Client: Which surface of the target does the binder cover?

Consultant: The target is a pyridoxamine 5'-phosphate oxidase family protein from Planctomycetota. The binder covers a patch of strands and loops, together with a neighbouring helix rich in aromatic side chains. The structures and binding outcomes here are all computed predictions, not measurements.

Client: The target sequence is: MTKEEILEFVTKNPVFSLATSDGNQPHVRMIMIYRADENGIIFTTGRDKDVNKQLSANPAVELCFYNADEGCQVRIEGTVEMLDDLELKMRIVEQFTFLKPWVESEGYEILIPFCLKNGKAIVWTMETNLQPKQYIQL

The starting binder, an 83-residue miniprotein, is: DFSLSDFSEDELEEFAEDNADEFLDFLLENRDDFFKALRDKKGLKKLRKIVRIVAKNADLRDPETKRLLDQFAFAIGFFSNPD

A model of the two together, with the target as the first chain:
Amino acid sequence: MTKEEILEFVTKNPVFSLATSDGNQPHVRMIMIYRADENGIIFTTGRDKDVNKQLSANPAVELCFYNADEGCQVRIEGTVEMLDDLELKMRIVEQFTFLKPWVESEGYEILIPFCLKNGKAIVWTMETNLQPKQYIQL
Amino acid sequence: DFSLSDFSEDELEEFAEDNADEFLDFLLENRDDFFKALRDKKGLKKLRKIVRIVAKNADLRDPETKRLLDQFAFAIGFFSNPD
């Protein structure tokens, strides 16, 4: 798969598993991307969430996207950068409208978006199983 | 205004099982009202059960419909889990 095909895949399959670290202890949870394009993959956390504490201490991550119907898994490893951009937070809330009452109550400071830039992707399918891994630079 | 506290769990479960596609349409059409319930612990629990039943029984082949239901599931997890 090309870089463009991978970005299209994760956009169409926006729910992913995010792996983080707490020292030597791995943690994983499901997150939905806000946006994936040539400038990076953006998702949001909350200020008081465990994932935010973990990413602040260690920004190394792996994202795992899967589509069962296509039999395709994309894993993307890299480091995330915390974003502090009010207009971005406003656009996130416009897309994830469930955040509106929370932000109205707590202010936009409660939202902590992260961006993964320059991630390395691996694509797995049954057809490519056991083949040498080929990293694709995003 | 809609409030999930106006319905028992048994009423919501039975209706959603019998009318999953109709209830999915209702969820999506009124999502802002259902999203208000996410800040209430009882409402959050009821909505989680409804979303599970709808996801199991409704026709989710339309990608936009699936994406919107996925957003409900994400919202529920966001407010119910400290992680």
């Amino acid at each position: 798969m090309t870089k463009e095909e991978i970005l299209e895949f994760v956009t169409k399959n926006p729910v992913f598993s995010l792996a983080t670290s707490d020292g030597n202890q791995p943690h994983v949870r499901m997150i939905m991307i806000y946006r994936a394009d040539e400038n990076g993959i953006i998702f949001t956390t909350g200020r008081d969430k465990d994932v935010n504490k973990q990413l602040s201490a260690n920004p190394a991550v792996e994202l795992c996207f899967y589509n069962a119907d296509e039999g395709c898994q994309v894993r993307i490893e890299g480091t995330v950068e915390m974003l502090d951009d009010l207009e971005l937070k406003m656009r996130i809330v416009e897309q994830f409208t469930f955040l509106k009452p929370w932000v109205e109550s707590e202010g936009y400071e409660i939202l902590i978006p992260f961006c993964l830039k320059n991630g390395k992707a691996i694509v797995w399918t049954m057809e490519t199983n056991l083949q040498p891994k080929q990293y694709i630079q995003l | 205004d809609f409030s999930l506290s106006d319905f028992s769990e048994d009423e919501l479960e039975e209706f959603a099982e019998d009318n999953a596609d109709e209830f999915l349409d209702f969820l999506l059409e009124n999502r802002d009202d259902f999203f208000k319930a996410l800040r209430d612990k009882k409402g959050l629990k009821k909505l989680r059960k409804i979303v599970r039943i709808v996801a199991k029984n409704a026709d989710l082949r339309d990608p936009e419909t699936k994406r919107l239901l996925d957003q409900f599931a994400f919202a529920i997890g966001f407010f119910s889990n400290p992680d």

The first variant puts lysine in place of both binder Arg31, which has no steady contact, and Pro82, whose backbone hydrogen-bonds to target Asp50. Does it bind better or worse?

Consultant: Neither; the prediction is about the same, so the parent sequence, our best design so far, stays. Lys31 grazes target Thr97. Lys82 keeps the backbone bond and adds a salt bridge to Asp50, but nearby target Lys53 may offset that attraction.

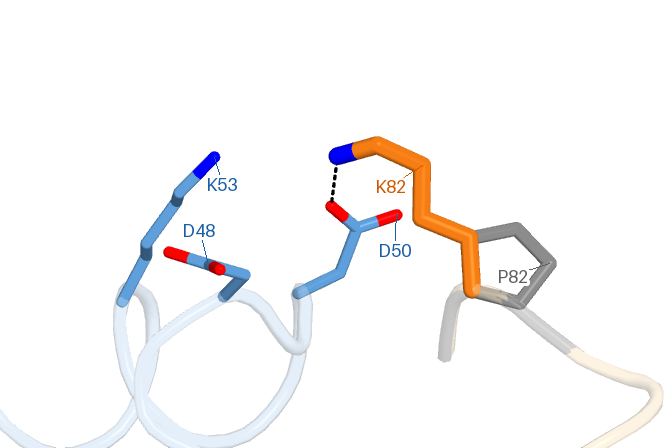
Lysine in place of Pro82 near target Asp50 and Lys53, with the old side chain gray, the new one orange and target residues blue. In every panel, a dashed line is a polar contact in that particular model; the text follows the consensus of the predictions, so the two can differ.

Client: Is it an improvement to put glycine in place of Arg31 and leucine in place of Asp70, which rests against target Val15?

Consultant: No, a predicted regression, with no reliable placement on the target. Glycine may loosen the binder's second helix, or the site may prefer aspartate to leucine.

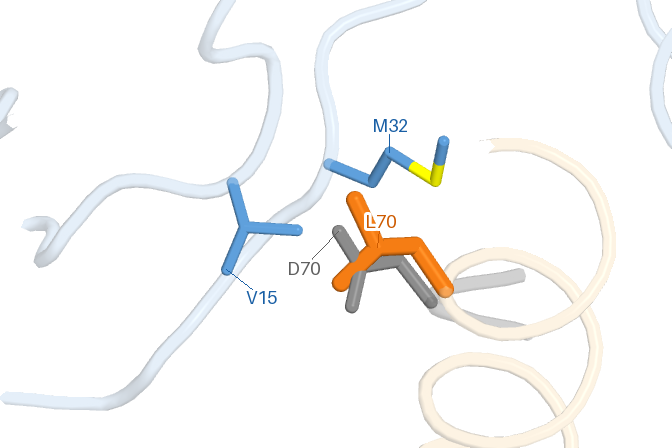
Leucine in place of Asp70, near target Val15 and Met32.

Client: Asparagine in place of Asp70, and methionine in place of Phe74, which lies against target Ile31, Met32 and Phe98: keep or toss?

Consultant: Toss; predicted binding is far worse, and the binder's position becomes uncertain. Losing a flat ring from that hydrophobic patch is a plausible cause, though the lost charge could also matter.

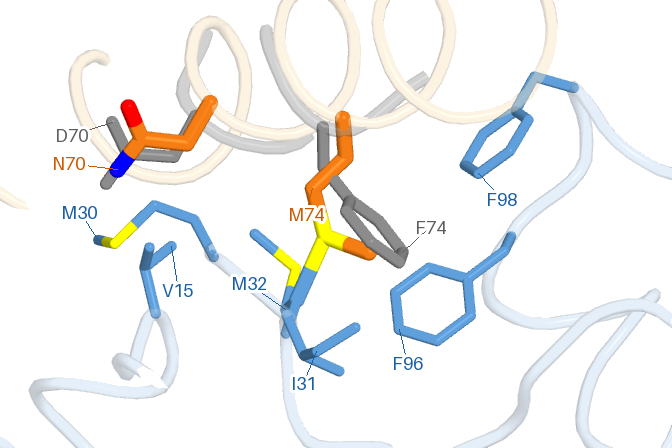
Methionine in place of Phe74 and asparagine in place of Asp70, with target Val15, Ile31, Met32 and Phe98.

Client: Binder Arg39 leans on target Trp102. Would lysine in its place, with glutamate in place of Asp70 beside target Val15, strengthen the grip?

Consultant: No, the modelled grip weakens, and no dependable arrangement emerges. Both changes preserve charge, so side-chain shape or length probably matters at one position at least.

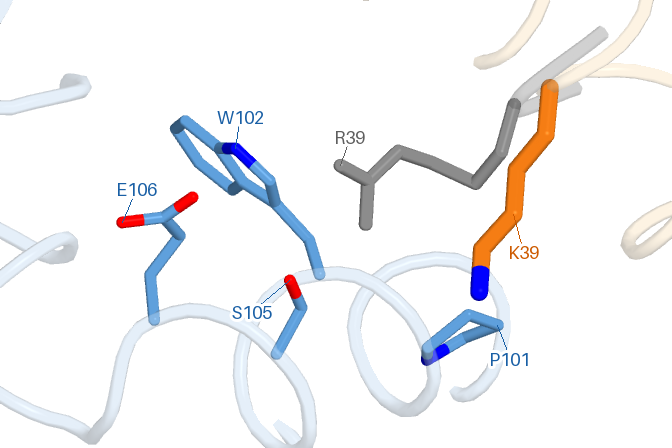
Lysine in place of Arg39, near target Pro101 and Trp102.

Client: Binder Ala75 touches target Phe98, and Asp83 forms a salt bridge with target Arg29 while lying near Asp50. What do glutamine in place of Ala75 and proline in place of Asp83 do?

Consultant: They greatly weaken predicted binding and leave the docking unresolved. Glutamine may crowd Phe98, and proline has no charged side chain to offer Arg29.

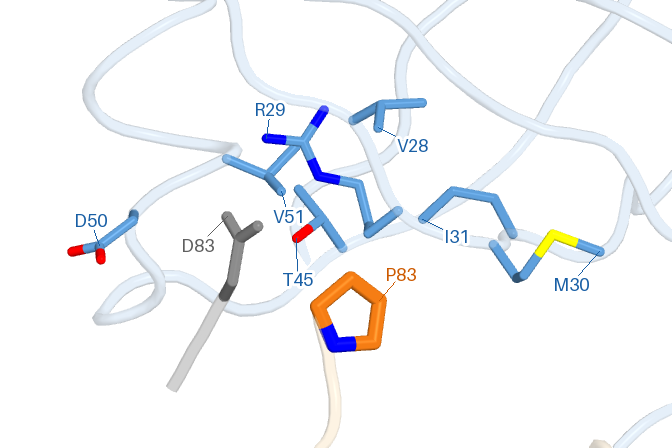
Proline in place of Asp83, near target Arg29 and Asp50.

Client: Does leucine alone in place of Phe74, the ring against target Ile31, Met32 and Phe98, bind better or worse?

Consultant: Far worse in the prediction, with no trustworthy complex. This single change suggests that being hydrophobic is not enough here: the patch seems to need the broad aromatic ring.

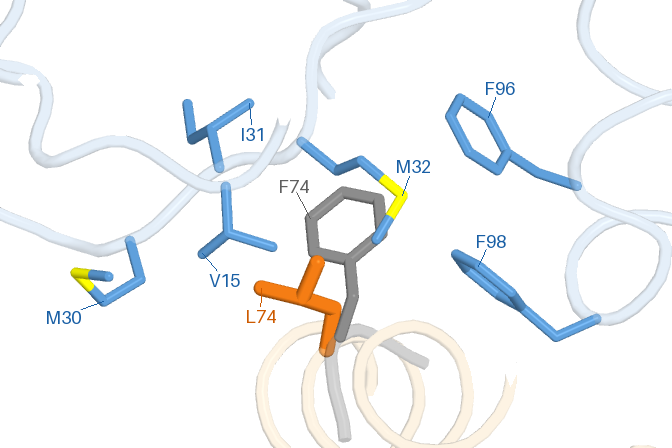
Leucine in place of Phe74, among target Ile31, Met32 and Phe98.

Client: Binder Phe78 touches target Thr45, Lys49, Phe98, Leu99 and Trp102, with a backbone bond to Lys49. Phe79 meets Phe98 and Trp102. Are leucine in place of Phe78 and arginine in place of Phe79 an improvement?

Consultant: No, a large predicted regression, without a settled binding position. Trading these rings for a smaller side chain and a charged one probably strips cover from the target's aromatic helix.

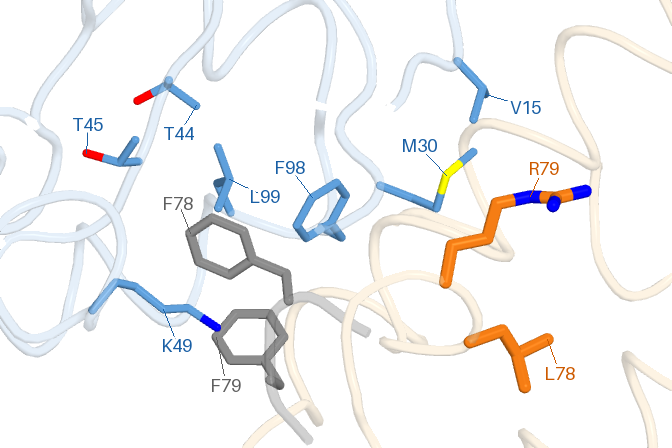
Leucine in place of Phe78 and arginine in place of Phe79, overlaid on the parent sequence's pose, near target Thr45, Lys49 and Phe98.

Client: Valine in place of Leu38, which touches target Phe98, and glutamate in place of Asp83, the partner of target Arg29: keep or toss?

Consultant: Toss; computed binding worsens, and the placement is unreliable. Valine may fall short of Phe98, or the longer acid may fit poorly beside Arg29.

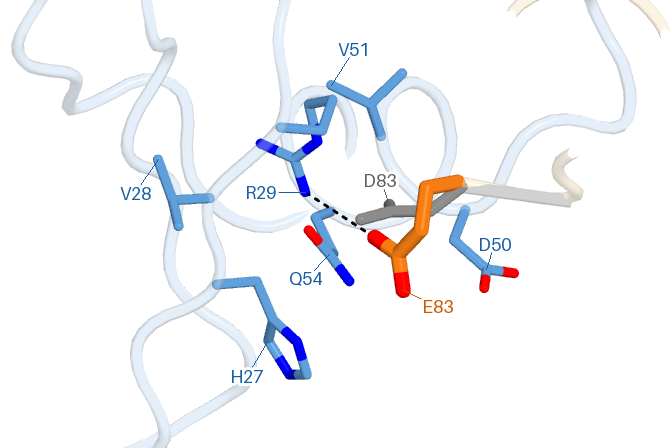
Glutamate in place of Asp83, near target Arg29 and Asp50.

Client: Next come lysine in place of Arg31, tyrosine in place of Arg67, methionine in place of Gln71 and phenylalanine in place of Ala75. On the target, Arg31 holds nothing steadily, Arg67 brushes Met32, Gln71 meets Met32, Phe96 and Phe98, and Ala75 touches Phe98. Would the grip strengthen?

Consultant: Yes, predicted binding strengthens, and this becomes the parent sequence. Tyr67 lies against target Pro14 and Met32 and hydrogen-bonds to Gln95. Met71 keeps glutamine's partners, which probably suit a nonpolar side chain better. Lys31 reaches target Thr97 and Phe98, while Phe75 meets Phe96 and Leu99. Binder Phe35, Phe74 and Phe78 lose touch with Phe98, however, so not every change need be helping.

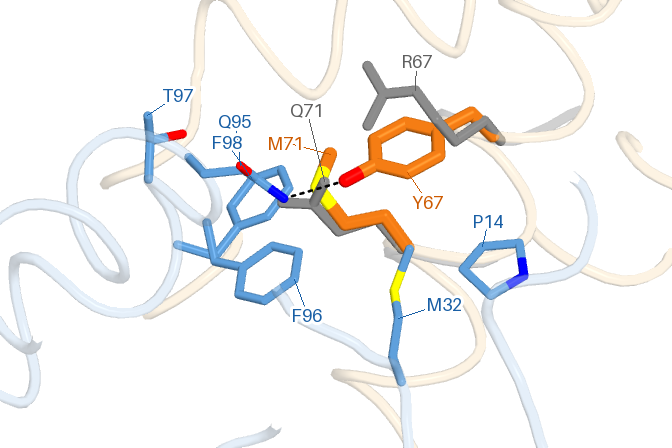
Methionine in place of Gln71 and tyrosine in place of Arg67, with target Pro14, Met32, Gln95 and Phe96.

Client: What does lysine alone in place of Pro82, backbone-bonded to target Asp50, do now?

Consultant: Nothing notable; predicted binding holds steady, and the parent sequence stays. The bond persists, as might be expected of a main-chain contact.

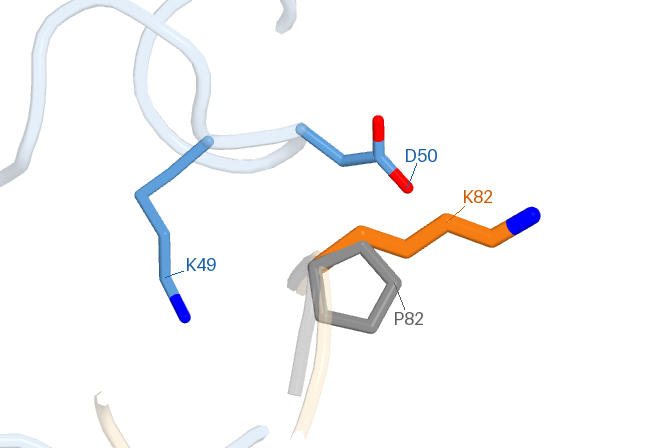
Lysine in place of Pro82, beside target Lys49 and Asp50.

Client: Consider histidine in place of both Phe74 and Phe79, isoleucine in place of Phe78 and glutamine in place of Pro82. On the target, Phe74 now covers Met30, Ile31 and Met32; Phe78 meets Thr45, Lys49 and Trp102; Phe79 meets Leu99 and Trp102; and Pro82 bonds to Asp50. Better or worse?

Consultant: Far worse, by prediction, with no convincing fit. Histidine is smaller and more polar than phenylalanine, and isoleucine has no ring, so the hydrophobic centre probably gives way.

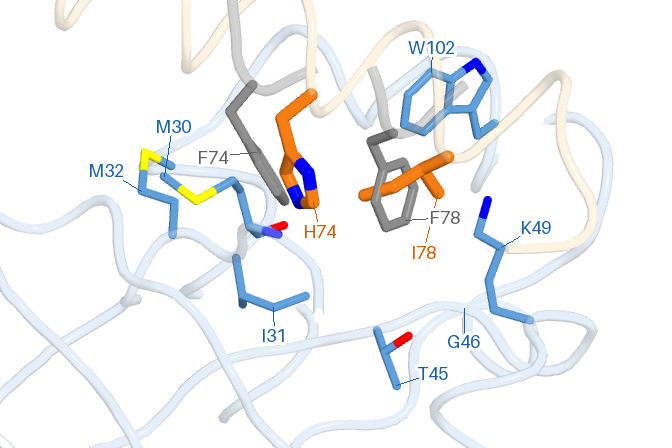
Isoleucine in place of Phe78 and histidine in place of Phe74, with target Met30, Met32, Thr45 and Trp102.

Client: Is it an improvement to have alanine in place of Phe75, which touches target Phe96 and Leu99, and lysine in place of Pro82, bonded to target Asp50?

Consultant: Yes, a predicted improvement, and both changes enter the parent sequence. Ala75 touches target Phe98, which binder Phe35 and Phe74 regain, although Lys31 and Phe34 lose it. Lys82 keeps the backbone bond. Since that lysine alone makes little difference, alanine probably supplies the gain by leaving Phe98 room.

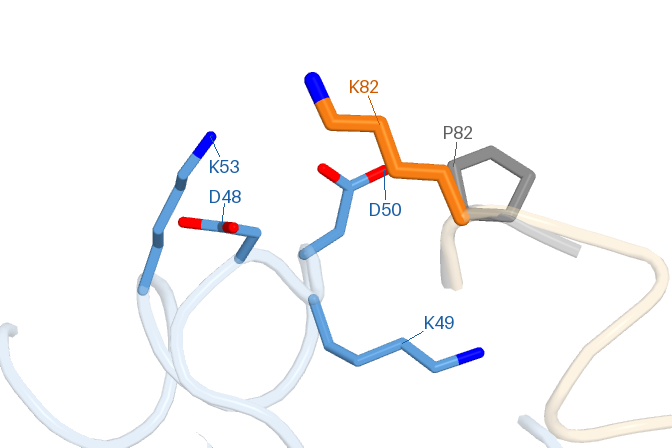
Lysine in place of Pro82, near target Asp50 and Lys53.

Client: Glutamine in place of Asn57, which has no steady contact, and serine in place of Asn81, whose backbone bonds to target Lys49: keep or toss?

Consultant: Keep; computed binding improves, making this the parent sequence. Gln57 has no steady contact either, and Ser81 retains the bond. Elsewhere, binder Lys31 and Asp32 gain hydrogen bonds to target Thr97, and binder Lys66 to the backbone of target Lys12. The changed residues' own contacts don't explain the gain.

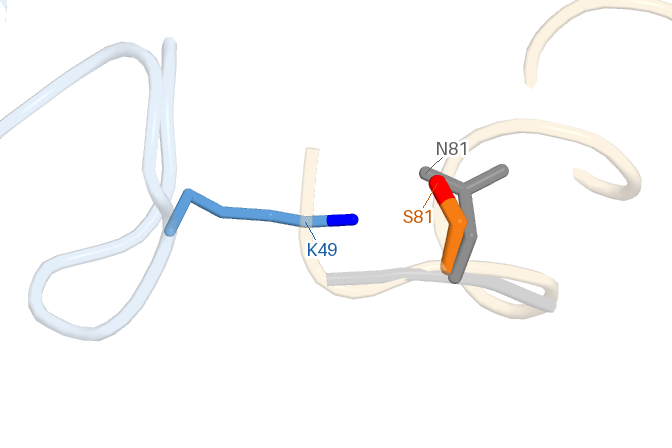
Serine in place of Asn81, beside target Lys49.

Client: Binder Phe74 now touches target Ile31, Met32, Phe96 and Phe98, and Asp83 pairs with target Arg29. Would leucine in place of Phe74 and glutamate in place of Asp83 strengthen the grip?

Consultant: No, the predicted grip is far weaker. Leu74 misses Phe96, while Glu83 gains a backbone bond to target Val51 but loses the salt bridge and stays near the like-charged Asp50. Binder Leu38 also loses target Phe98. The smaller side chain and the broken charge pair may both contribute.

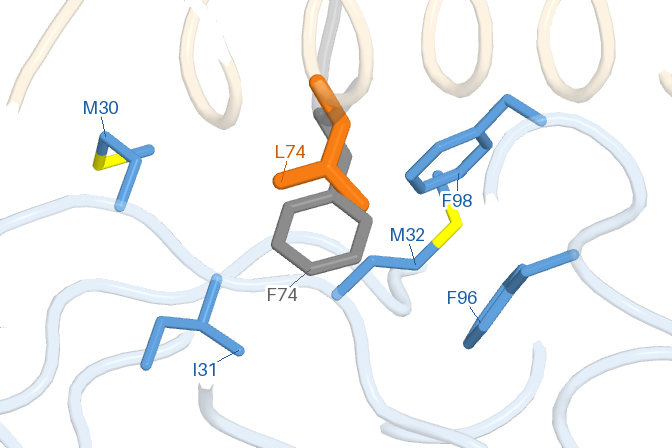
Leucine in place of Phe74, with target Ile31, Met32, Phe96 and Phe98.

Client: Take serine in place of Asp32, valine in place of Asp70, phenylalanine in place of Met71 and tryptophan in place of Ser81. On the target, Asp32 bonds to Thr97, Asp70 touches Val15 and Met32, Met71 meets Met32, Phe96 and Phe98, and Ser81 bonds to Lys49. What happens to binding?

Consultant: It weakens sharply in the prediction, and no clear docking remains. A rigid ring may not fit where flexible Met71 does, but any of these changes could be responsible.

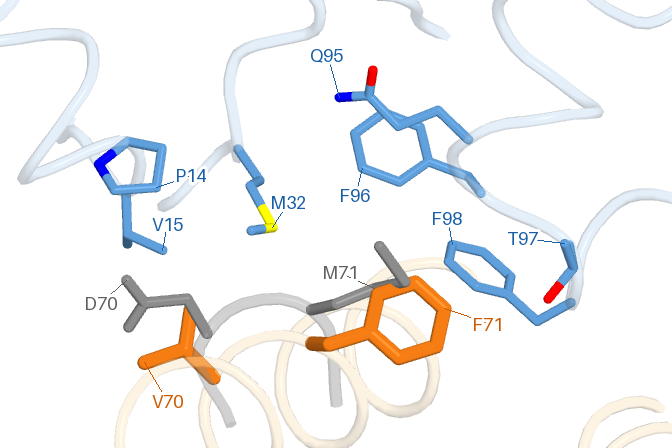
Phenylalanine in place of Met71 and valine in place of Asp70, with target Val15, Met32, Phe96 and Phe98.

Client: Binder Arg39 has no steady contact by now. Would tyrosine in its place bind better or worse?

Consultant: Better, according to the prediction, and it joins the parent sequence. Tyr39 lies against target Pro101 and Trp102 and hydrogen-bonds to the backbone at Phe98 and Trp102. A ring tipped with a hydroxyl seems to suit this helix, which offers both nonpolar surface and accessible backbone.

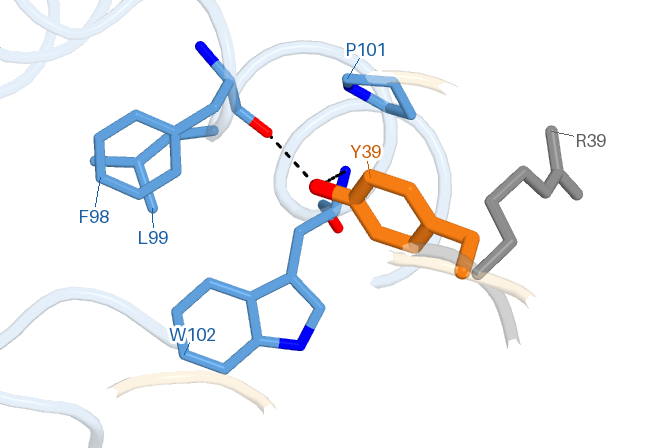
Tyrosine in place of Arg39, with target Phe98, Pro101 and Trp102.

Client: Is it an improvement to put phenylalanine in place of Tyr39, with those contacts, and valine in place of Phe78, which touches target Thr45, Lys49, Leu99 and Trp102?

Consultant: No, a predicted regression. Phe39 still meets Pro101 and Trp102 but loses the hydrogen bonds. Val78 keeps only Trp102 and the backbone bond to Lys49. The missing hydroxyl and the lost bulk could each cost something.

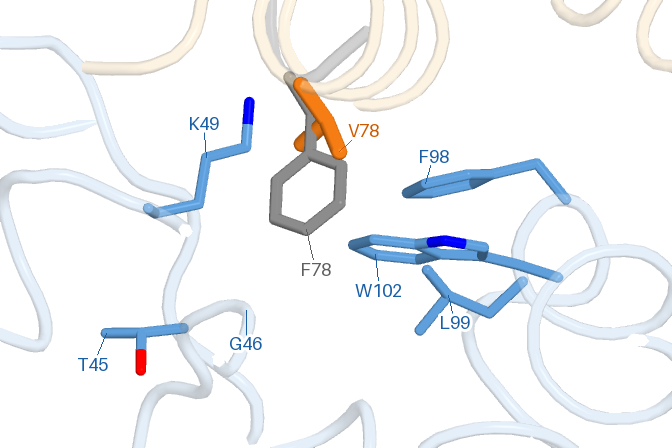
Valine in place of Phe78, with target Thr45, Lys49, Leu99 and Trp102.

Client: Tyrosine in place of Phe35, which rests on target Phe98: keep or toss?

Consultant: Either; predicted binding is about the same, and the parent sequence stays. Tyr35 also rests on Phe98, and its hydroxyl finds no partner on the target, so the ring appears to be what counts.

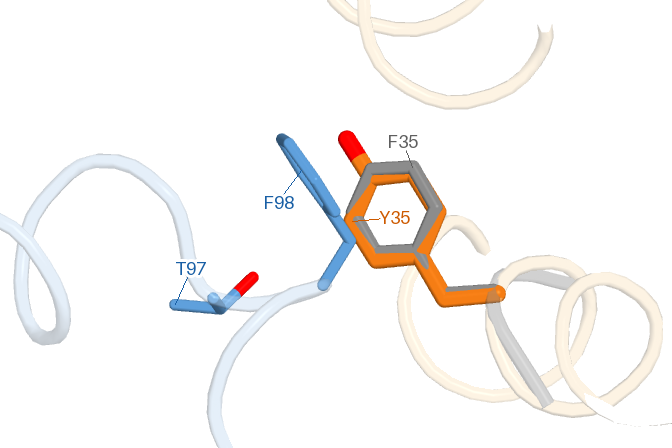
Tyrosine in place of Phe35, beside target Thr97 and Phe98.

Client: Which design is best overall?

Consultant: The one carrying Lys31, Tyr39, Gln57, Tyr67, Met71, Ser81 and Lys82. It is predicted to bind far better than the start, with a confidently modelled interface.

Its sequence is: DFSLSDFSEDELEEFAEDNADEFLDFLLENKDDFFKALYDKKGLKKLRKIVRIVAKQADLRDPETKYLLDMFAFAIGFFSSKD

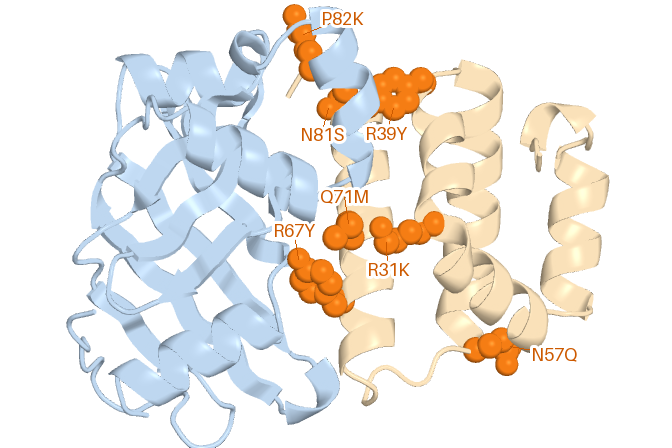
The final complex, with the target pale blue, the binder pale orange and side chains that differ from the start as orange spheres.

Client: What does this target want from a binder?

Consultant: The predictions favor a close-fitting hydrophobic centre over target Met32, Phe96, Phe98 and Trp102. The evidence is clearest for phenylalanine at binder position 74. Phe78, Phe79, Leu38 and Met71 complete that centre, though they are only tested alongside other changes. Position 75 seems best kept small, and position 35 accepts phenylalanine or tyrosine.

Around the rim, they favor tyrosines that combine packing with hydrogen bonds: binder Tyr39 at target Pro101 and Trp102 and, less certainly, Tyr67 at Pro14 and Gln95. The binder's tail holds target Lys49 and Asp50 through its backbone, tolerating proline or lysine at 82, while Asp83 pairs with target Arg29.

They argue against smaller or more polar replacements for the central rings, and against bulk at 75. Every variant that replaces binder Asp70 or Asp83 also fares worse in the predictions, always with other changes present, so both are safest left alone.